# Mutations in a nanobody designed against a Treponema DUF7683 domain-containing protein

The target is a DUF7683 domain-containing protein from Treponema, or possibly one domain of it.

Target sequence: MTRCIRYFDKISEEYVGMYELPTTISLNDLIEFLGARVPEYDPMLYYCYEIYITDRPFYERILNINLDFDKYDYFLECDA

Starting nanobody, numbered sequentially along the chain: QLQLVESGGGLVQPGGSLRLSCEASGFTFSNLKMYWYRQAPGKQRELVAFIDPDDAFEYADSVKGRFTISRDNAKNTVYLQMNSLRPEDTAIYYCVTGIRRGRGVTTYWGKGTPVTVSS

Every structure and every effect on binding described here is a computational prediction, not a measurement.

## R100D

Applied to the starting design, which is the initial baseline, R100D is predicted to weaken binding severely. In the nanobody's CDR3, R100 lies against target F8 and F75 and forms a salt bridge with target E77. Aspartate is probably too short to cover those rings, and it would confront E77 with a like charge. The mutant cannot be placed reliably on the target and is set aside.

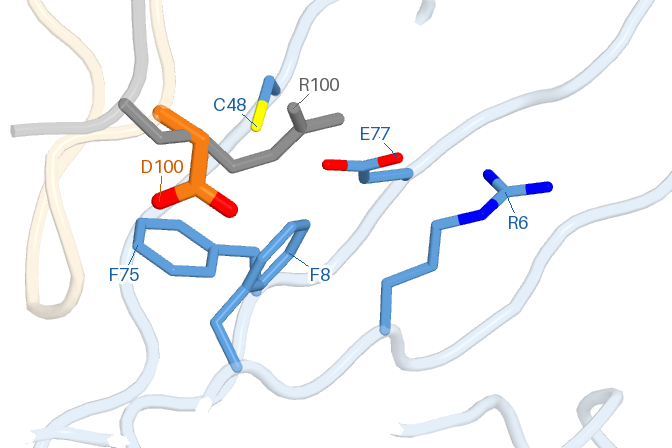
R100D, laid onto the baseline's pose near target F8, F75 and E77, with the old side chain in gray, the new in orange and target residues in blue. These views use one predicted model apiece and draw its polar contacts as dashes; only those that persist from model to model count as bonds in the text.

## G104S

The CDR3 mutation G104S is expected to leave affinity about the same. Serine, like glycine, only grazes target E50 and F75. Elsewhere, binder V105 gains a backbone hydrogen bond to target E50, while binder Y35 loses its hydrogen bond to the backbone of target Y46. The two changes may offset each other, and the baseline keeps its glycine.

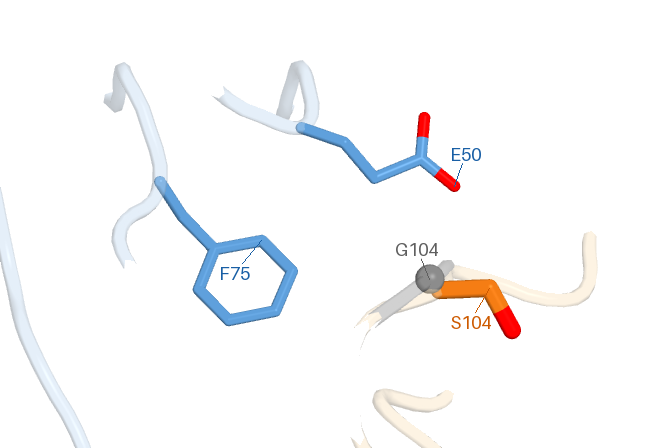
G104S beside target E50 and F75.

## Y35D

In CDR1, Y35D is expected to hurt badly. The original tyrosine rests on target Y47 and hydrogen-bonds to the backbone of target Y46. Aspartate has neither the ring nor the reach for this double role, which may explain why no dependable bound arrangement emerges. The mutation is not kept.

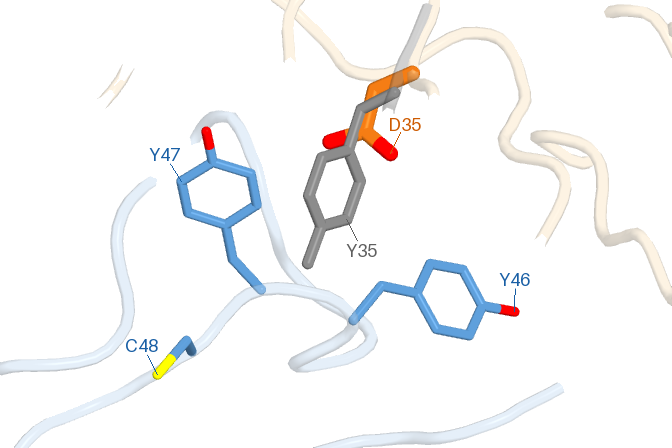
Y35D with target Y46, Y47 and C48.

## R100F

Placing an aromatic ring in CDR3 through R100F is predicted to weaken binding. Phenylalanine could in principle pack against target F8 and F75 as arginine does, but it cannot form the salt bridge to target E77. The mutant's position on the target is uncertain, so the inference is limited: a hydrophobic side chain alone seems not to replace R100, which stays.

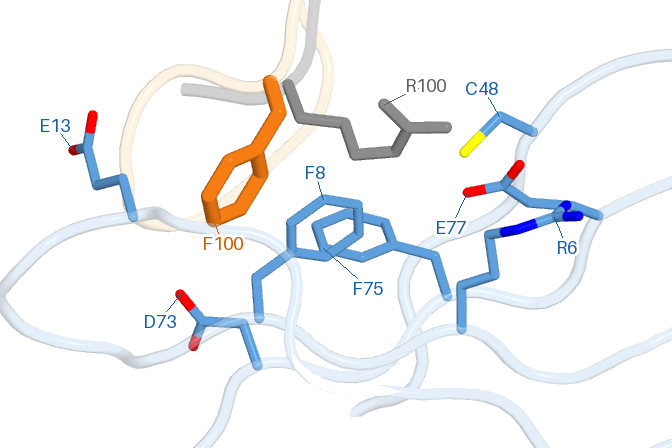
R100F among target residues including F8, F75 and E77.

## R100W

With R100W, affinity is expected to fall sharply, and the complex is again poorly defined. Tryptophan also forfeits the charge pairing with target E77, and its rigid bulk may be harder to fit beside target F8 and F75. Arginine remains in the baseline, apparently because it combines a flexible stem for packing with a positive tip.

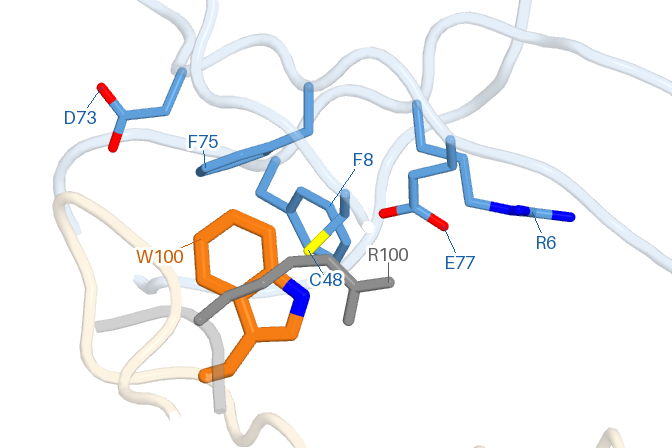
R100W near target R6, F8, F75 and E77.

## G102K

G102K, also in CDR3, is predicted to make little difference to binding. The glycine's backbone hydrogen bond to target E13 gives way to lysine packing against the same residue, without a salt bridge. Binder R103 escapes the like charge of target K10 but stops packing against target D73, and binder R100 comes close to the positive target R6. Gains and losses seem to balance, and the baseline is unchanged.

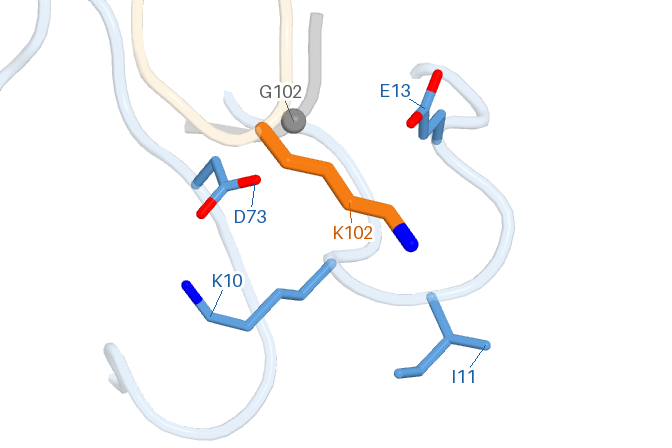
G102K alongside target K10, I11, E13 and D73.

## K33Y

The CDR1 mutation K33Y is expected to reduce affinity greatly. Lysine donates a hydrogen bond to the backbone of target C78, which lies in a strand. A broad, stiff tyrosine may be unable to bring a donor to the same spot, although the mutant's placement is too uncertain to show this. K33 is retained.

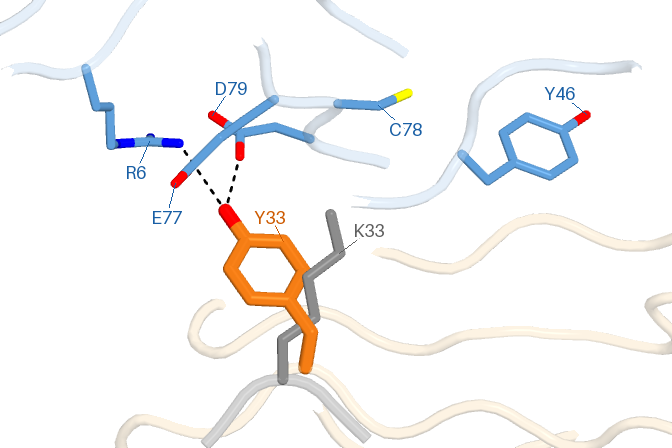
K33Y with target Y46, E77, C78 and D79.

## T107R

Lengthening a CDR3 side chain with T107R is predicted to weaken binding substantially. Threonine both hydrogen-bonds to target Y47 and packs against it, a close fit suited to a small polar residue. Arginine probably overfills this space, and the mutant has no convincing binding mode. The starting design remains the baseline.

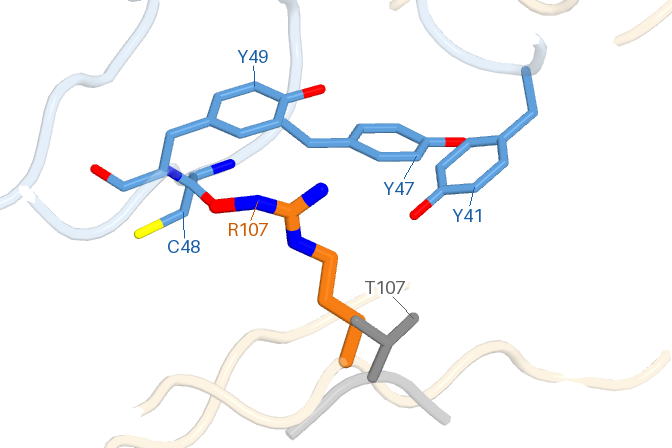
T107R beside target Y41, Y47, C48 and Y49.

## R103G

Removing a CDR3 side chain with R103G is predicted to strengthen binding. The arginine packs against target E50 and D73, but it also brings its positive charge near target K10. Glycine gives up the packing while preserving the backbone hydrogen bond to D73. The useful contact here therefore seems to come from the main chain, and glycine may help both by relieving repulsion and by letting the loop bend more freely. This mutant becomes the baseline.

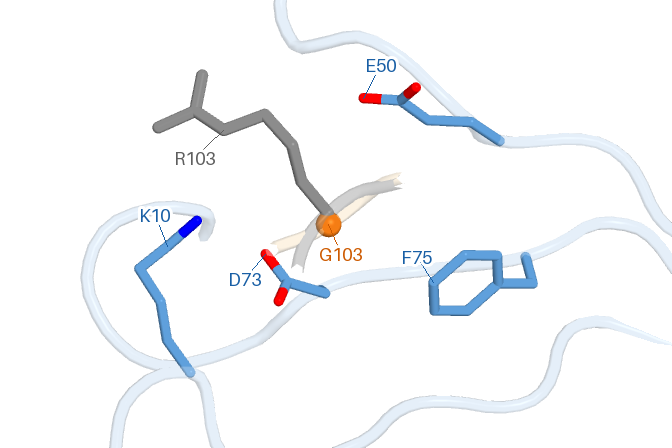
R103G near target K10, E50, D73 and F75.

## V105I

On the R103G baseline, V105I is expected neither to help nor to hurt. This CDR3 valine sits against target Y47, C48 and F75. Isoleucine preserves those contacts and also reaches target Y49, but the extra packing brings no evident benefit, perhaps because valine already covers the surface that matters. Valine is kept.

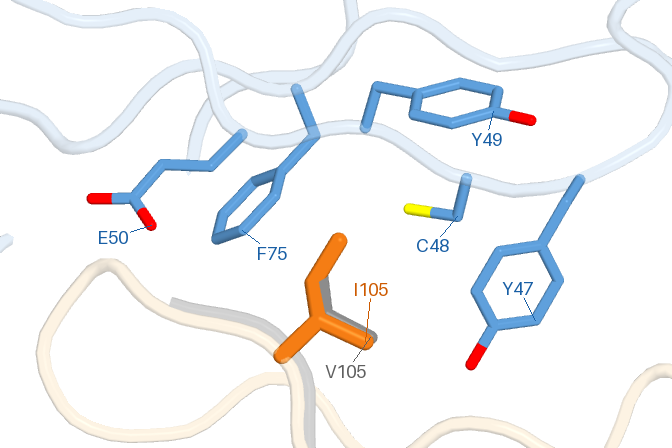
V105I with target Y47, C48, Y49 and F75.

## E58L

In CDR2, E58L is expected to enhance affinity. Glutamate makes only marginal contact with target A80, whereas leucine settles against target M1 and Y46. The methionine and the tyrosine ring offer nonpolar surface that suits leucine, so the gain plausibly comes from extending the packing that binder L47 and F50 already provide around Y46. E58L joins R103G in the baseline.

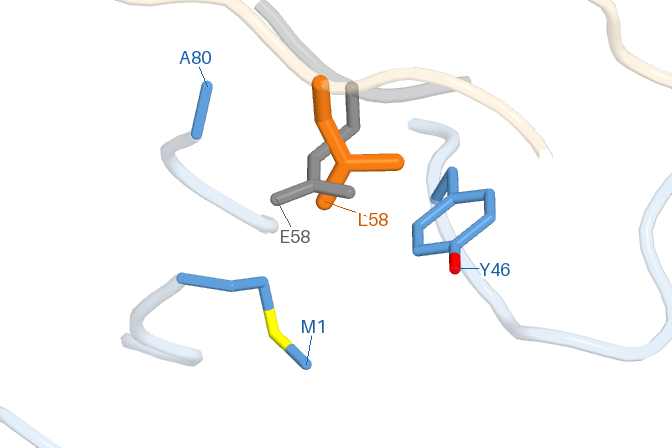
E58L alongside target M1, Y46 and A80.

## F50S

Another CDR2 mutation, F50S, is predicted to weaken binding drastically. The phenylalanine ring spans target Y46 and A80. A small polar serine would probably leave a gap between the two proteins there, and the mutant finds no well-defined position on the target. The baseline retains F50.

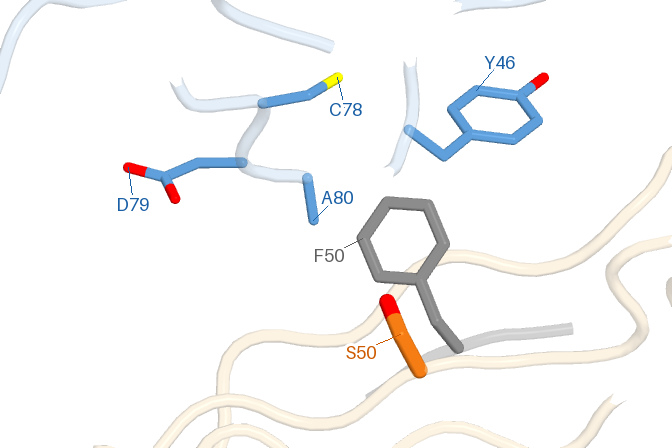
F50S near target Y46, C78, D79 and A80.

## Y35R

A large reduction in affinity is expected from Y35R in CDR1. Arginine is long and can donate hydrogen bonds, yet it yields no trustworthy model of the complex. Since both an acidic and a basic replacement fare poorly, the likely requirement is tyrosine's geometry, with a ring against target Y47 and a hydroxyl within reach of the target Y46 backbone. Y35 stays.

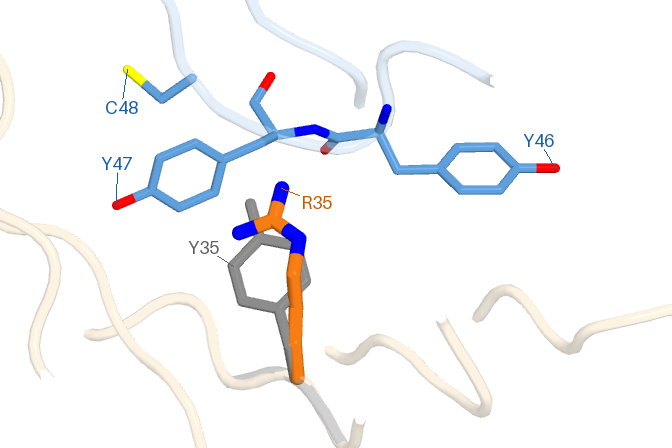
Y35R, laid onto the baseline's pose, with target Y46, Y47 and C48.

## V105A

Trimming the CDR3 valine with V105A is expected to hurt considerably. Alanine still touches target F75 but no longer reaches target Y47 or C48. Whereas the added carbon of isoleucine makes little difference, shrinking the side chain is costly, which suggests that a minimum size is needed to bridge this patch. The mutant is dropped.

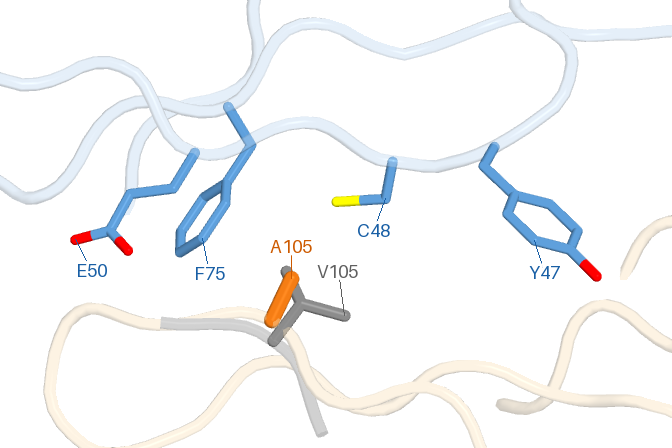
V105A beside target Y47, C48, E50 and F75.

## V105L

Predicted binding is essentially unchanged by V105L. Leucine keeps the packing against target Y47 and C48, exchanges target F75 for target E50, and adds a backbone hydrogen bond to E50. The site thus appears to accept any of the branched aliphatic residues about equally. The baseline continues with valine.

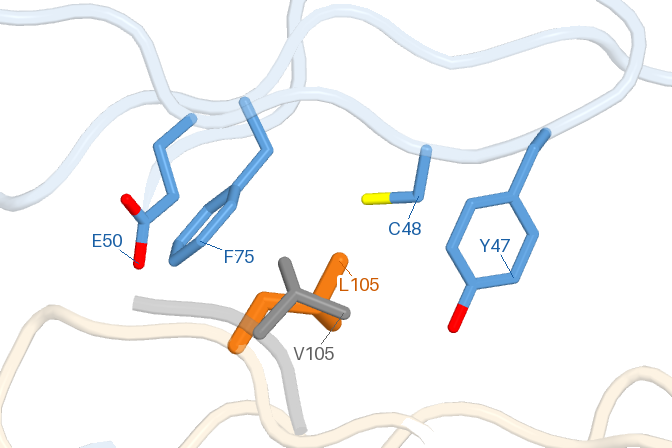
V105L among target Y47, C48, E50 and F75.

## G104T

At the neighbouring CDR3 position, G104T is predicted to strengthen binding. Threonine itself only skims target E50 and F75, as glycine does. The difference appears at binder V105, which now packs against E50 and forms a backbone hydrogen bond to it. The branched threonine may restrict the loop to a shape that presents V105 better. Serine, on the starting baseline, produces that hydrogen bond too, but without the added packing and with a bond lost at binder Y35, so the new bond alone may not be enough. G104T is carried forward with R103G and E58L.

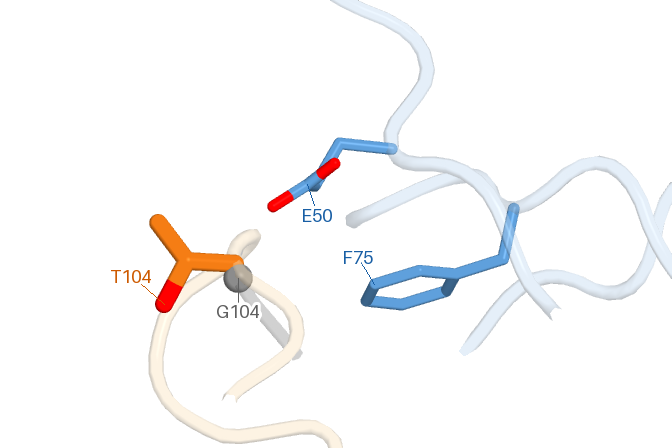
G104T next to target E50 and F75.

## D52N

The CDR2 mutation D52N is expected to reduce affinity. Aspartate sits close to the like-charged target D79, but it also makes a hydrogen bond to the backbone of target A80. Asparagine removes the charge and loses the bond, retaining only faint contact with target C78, D79 and A80. The bond is apparently worth more than the repulsion costs, and D52 is kept.

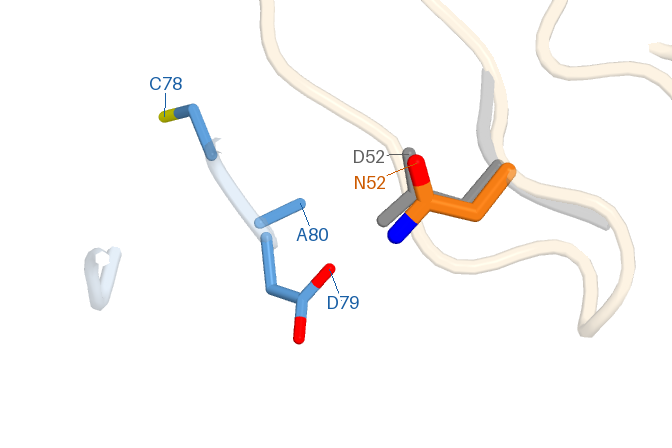
D52N with target C78, D79 and A80.

## G103V

Adding a branched side chain to CDR3 through G103V is predicted to weaken binding. Valine packs against target D73, but the glycine's backbone hydrogen bond to that residue disappears, as does the salt bridge between binder R100 and target E77. Because valine is uncharged, this points to loop shape as a likely factor at position 103, in addition to any repulsion felt by arginine. Glycine remains.

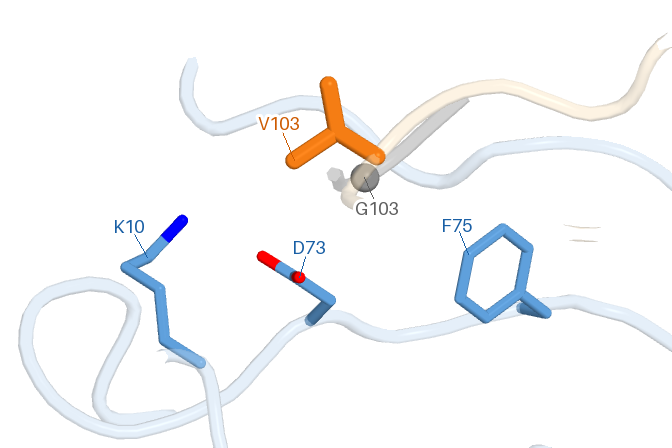
G103V near target K10, D73 and F75.

## A56G

No appreciable change in affinity is expected from A56G in CDR2. The alanine methyl group leans on target A80, which glycine hardly reaches. That small contact seems to contribute little, and the baseline keeps alanine.

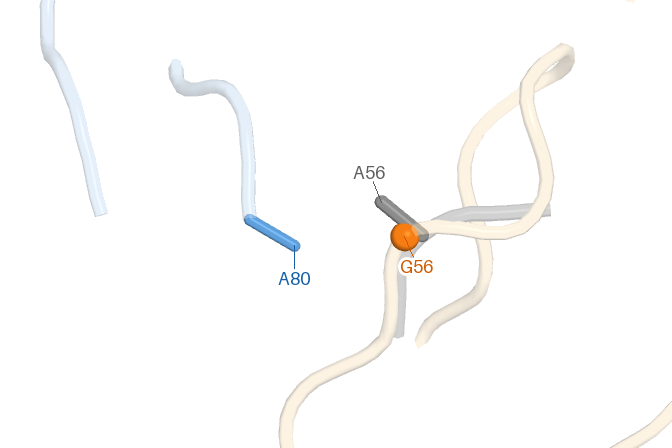
A56G beside target A80.

## E58L, R103G and G104T together

The best design of the series carries E58L, R103G and G104T. It is predicted to bind far more strongly than the starting nanobody, and its interface is modelled with confidence.

Final sequence: QLQLVESGGGLVQPGGSLRLSCEASGFTFSNLKMYWYRQAPGKQRELVAFIDPDDAFLYADSVKGRFTISRDNAKNTVYLQMNSLRPEDTAIYYCVTGIRRGGTVTTYWGKGTPVTVSS

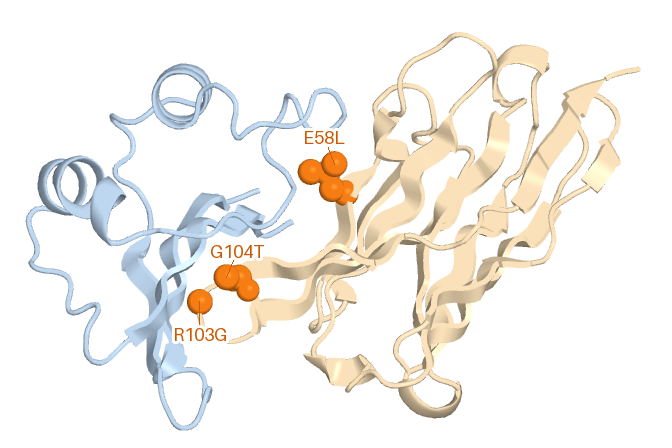
The whole final complex, with the target in pale blue, the nanobody in pale orange and the side chains that differ from the start as orange spheres.

The predictions favor a binder that closely surrounds target Y46 and Y47. On the nanobody, this calls for tyrosine at 35, an aromatic ring at 50, a compact hydrogen-bonding residue such as threonine at 107, and valine, isoleucine or leucine at 105. Leucine at 58 extends the packing to target M1. Framework residues Y37, R45 and W109 also contact target Y41, although no mutant tests their importance.

The favored polar anchors are binder R100, which pairs with target E77 while covering target F8 and F75, and binder K33 and D52, which hydrogen-bond to the target's backbone. Within CDR3, glycine at 103 followed by threonine at 104 appears to support main-chain bonds to target D73 and E50. Binder positions 56 and 102 each tolerate the one alternative tried.

The predictions argue against acidic or aromatic residues at binder position 100, charges at 35, added bulk at 33, 103 or 107, small side chains at 50 or 105, and asparagine at 52. A nearby like charge is not sufficient reason to replace a residue: in these models, R103G removes one, keeps its hydrogen bond and helps, whereas D52N removes one, loses its bond and hurts.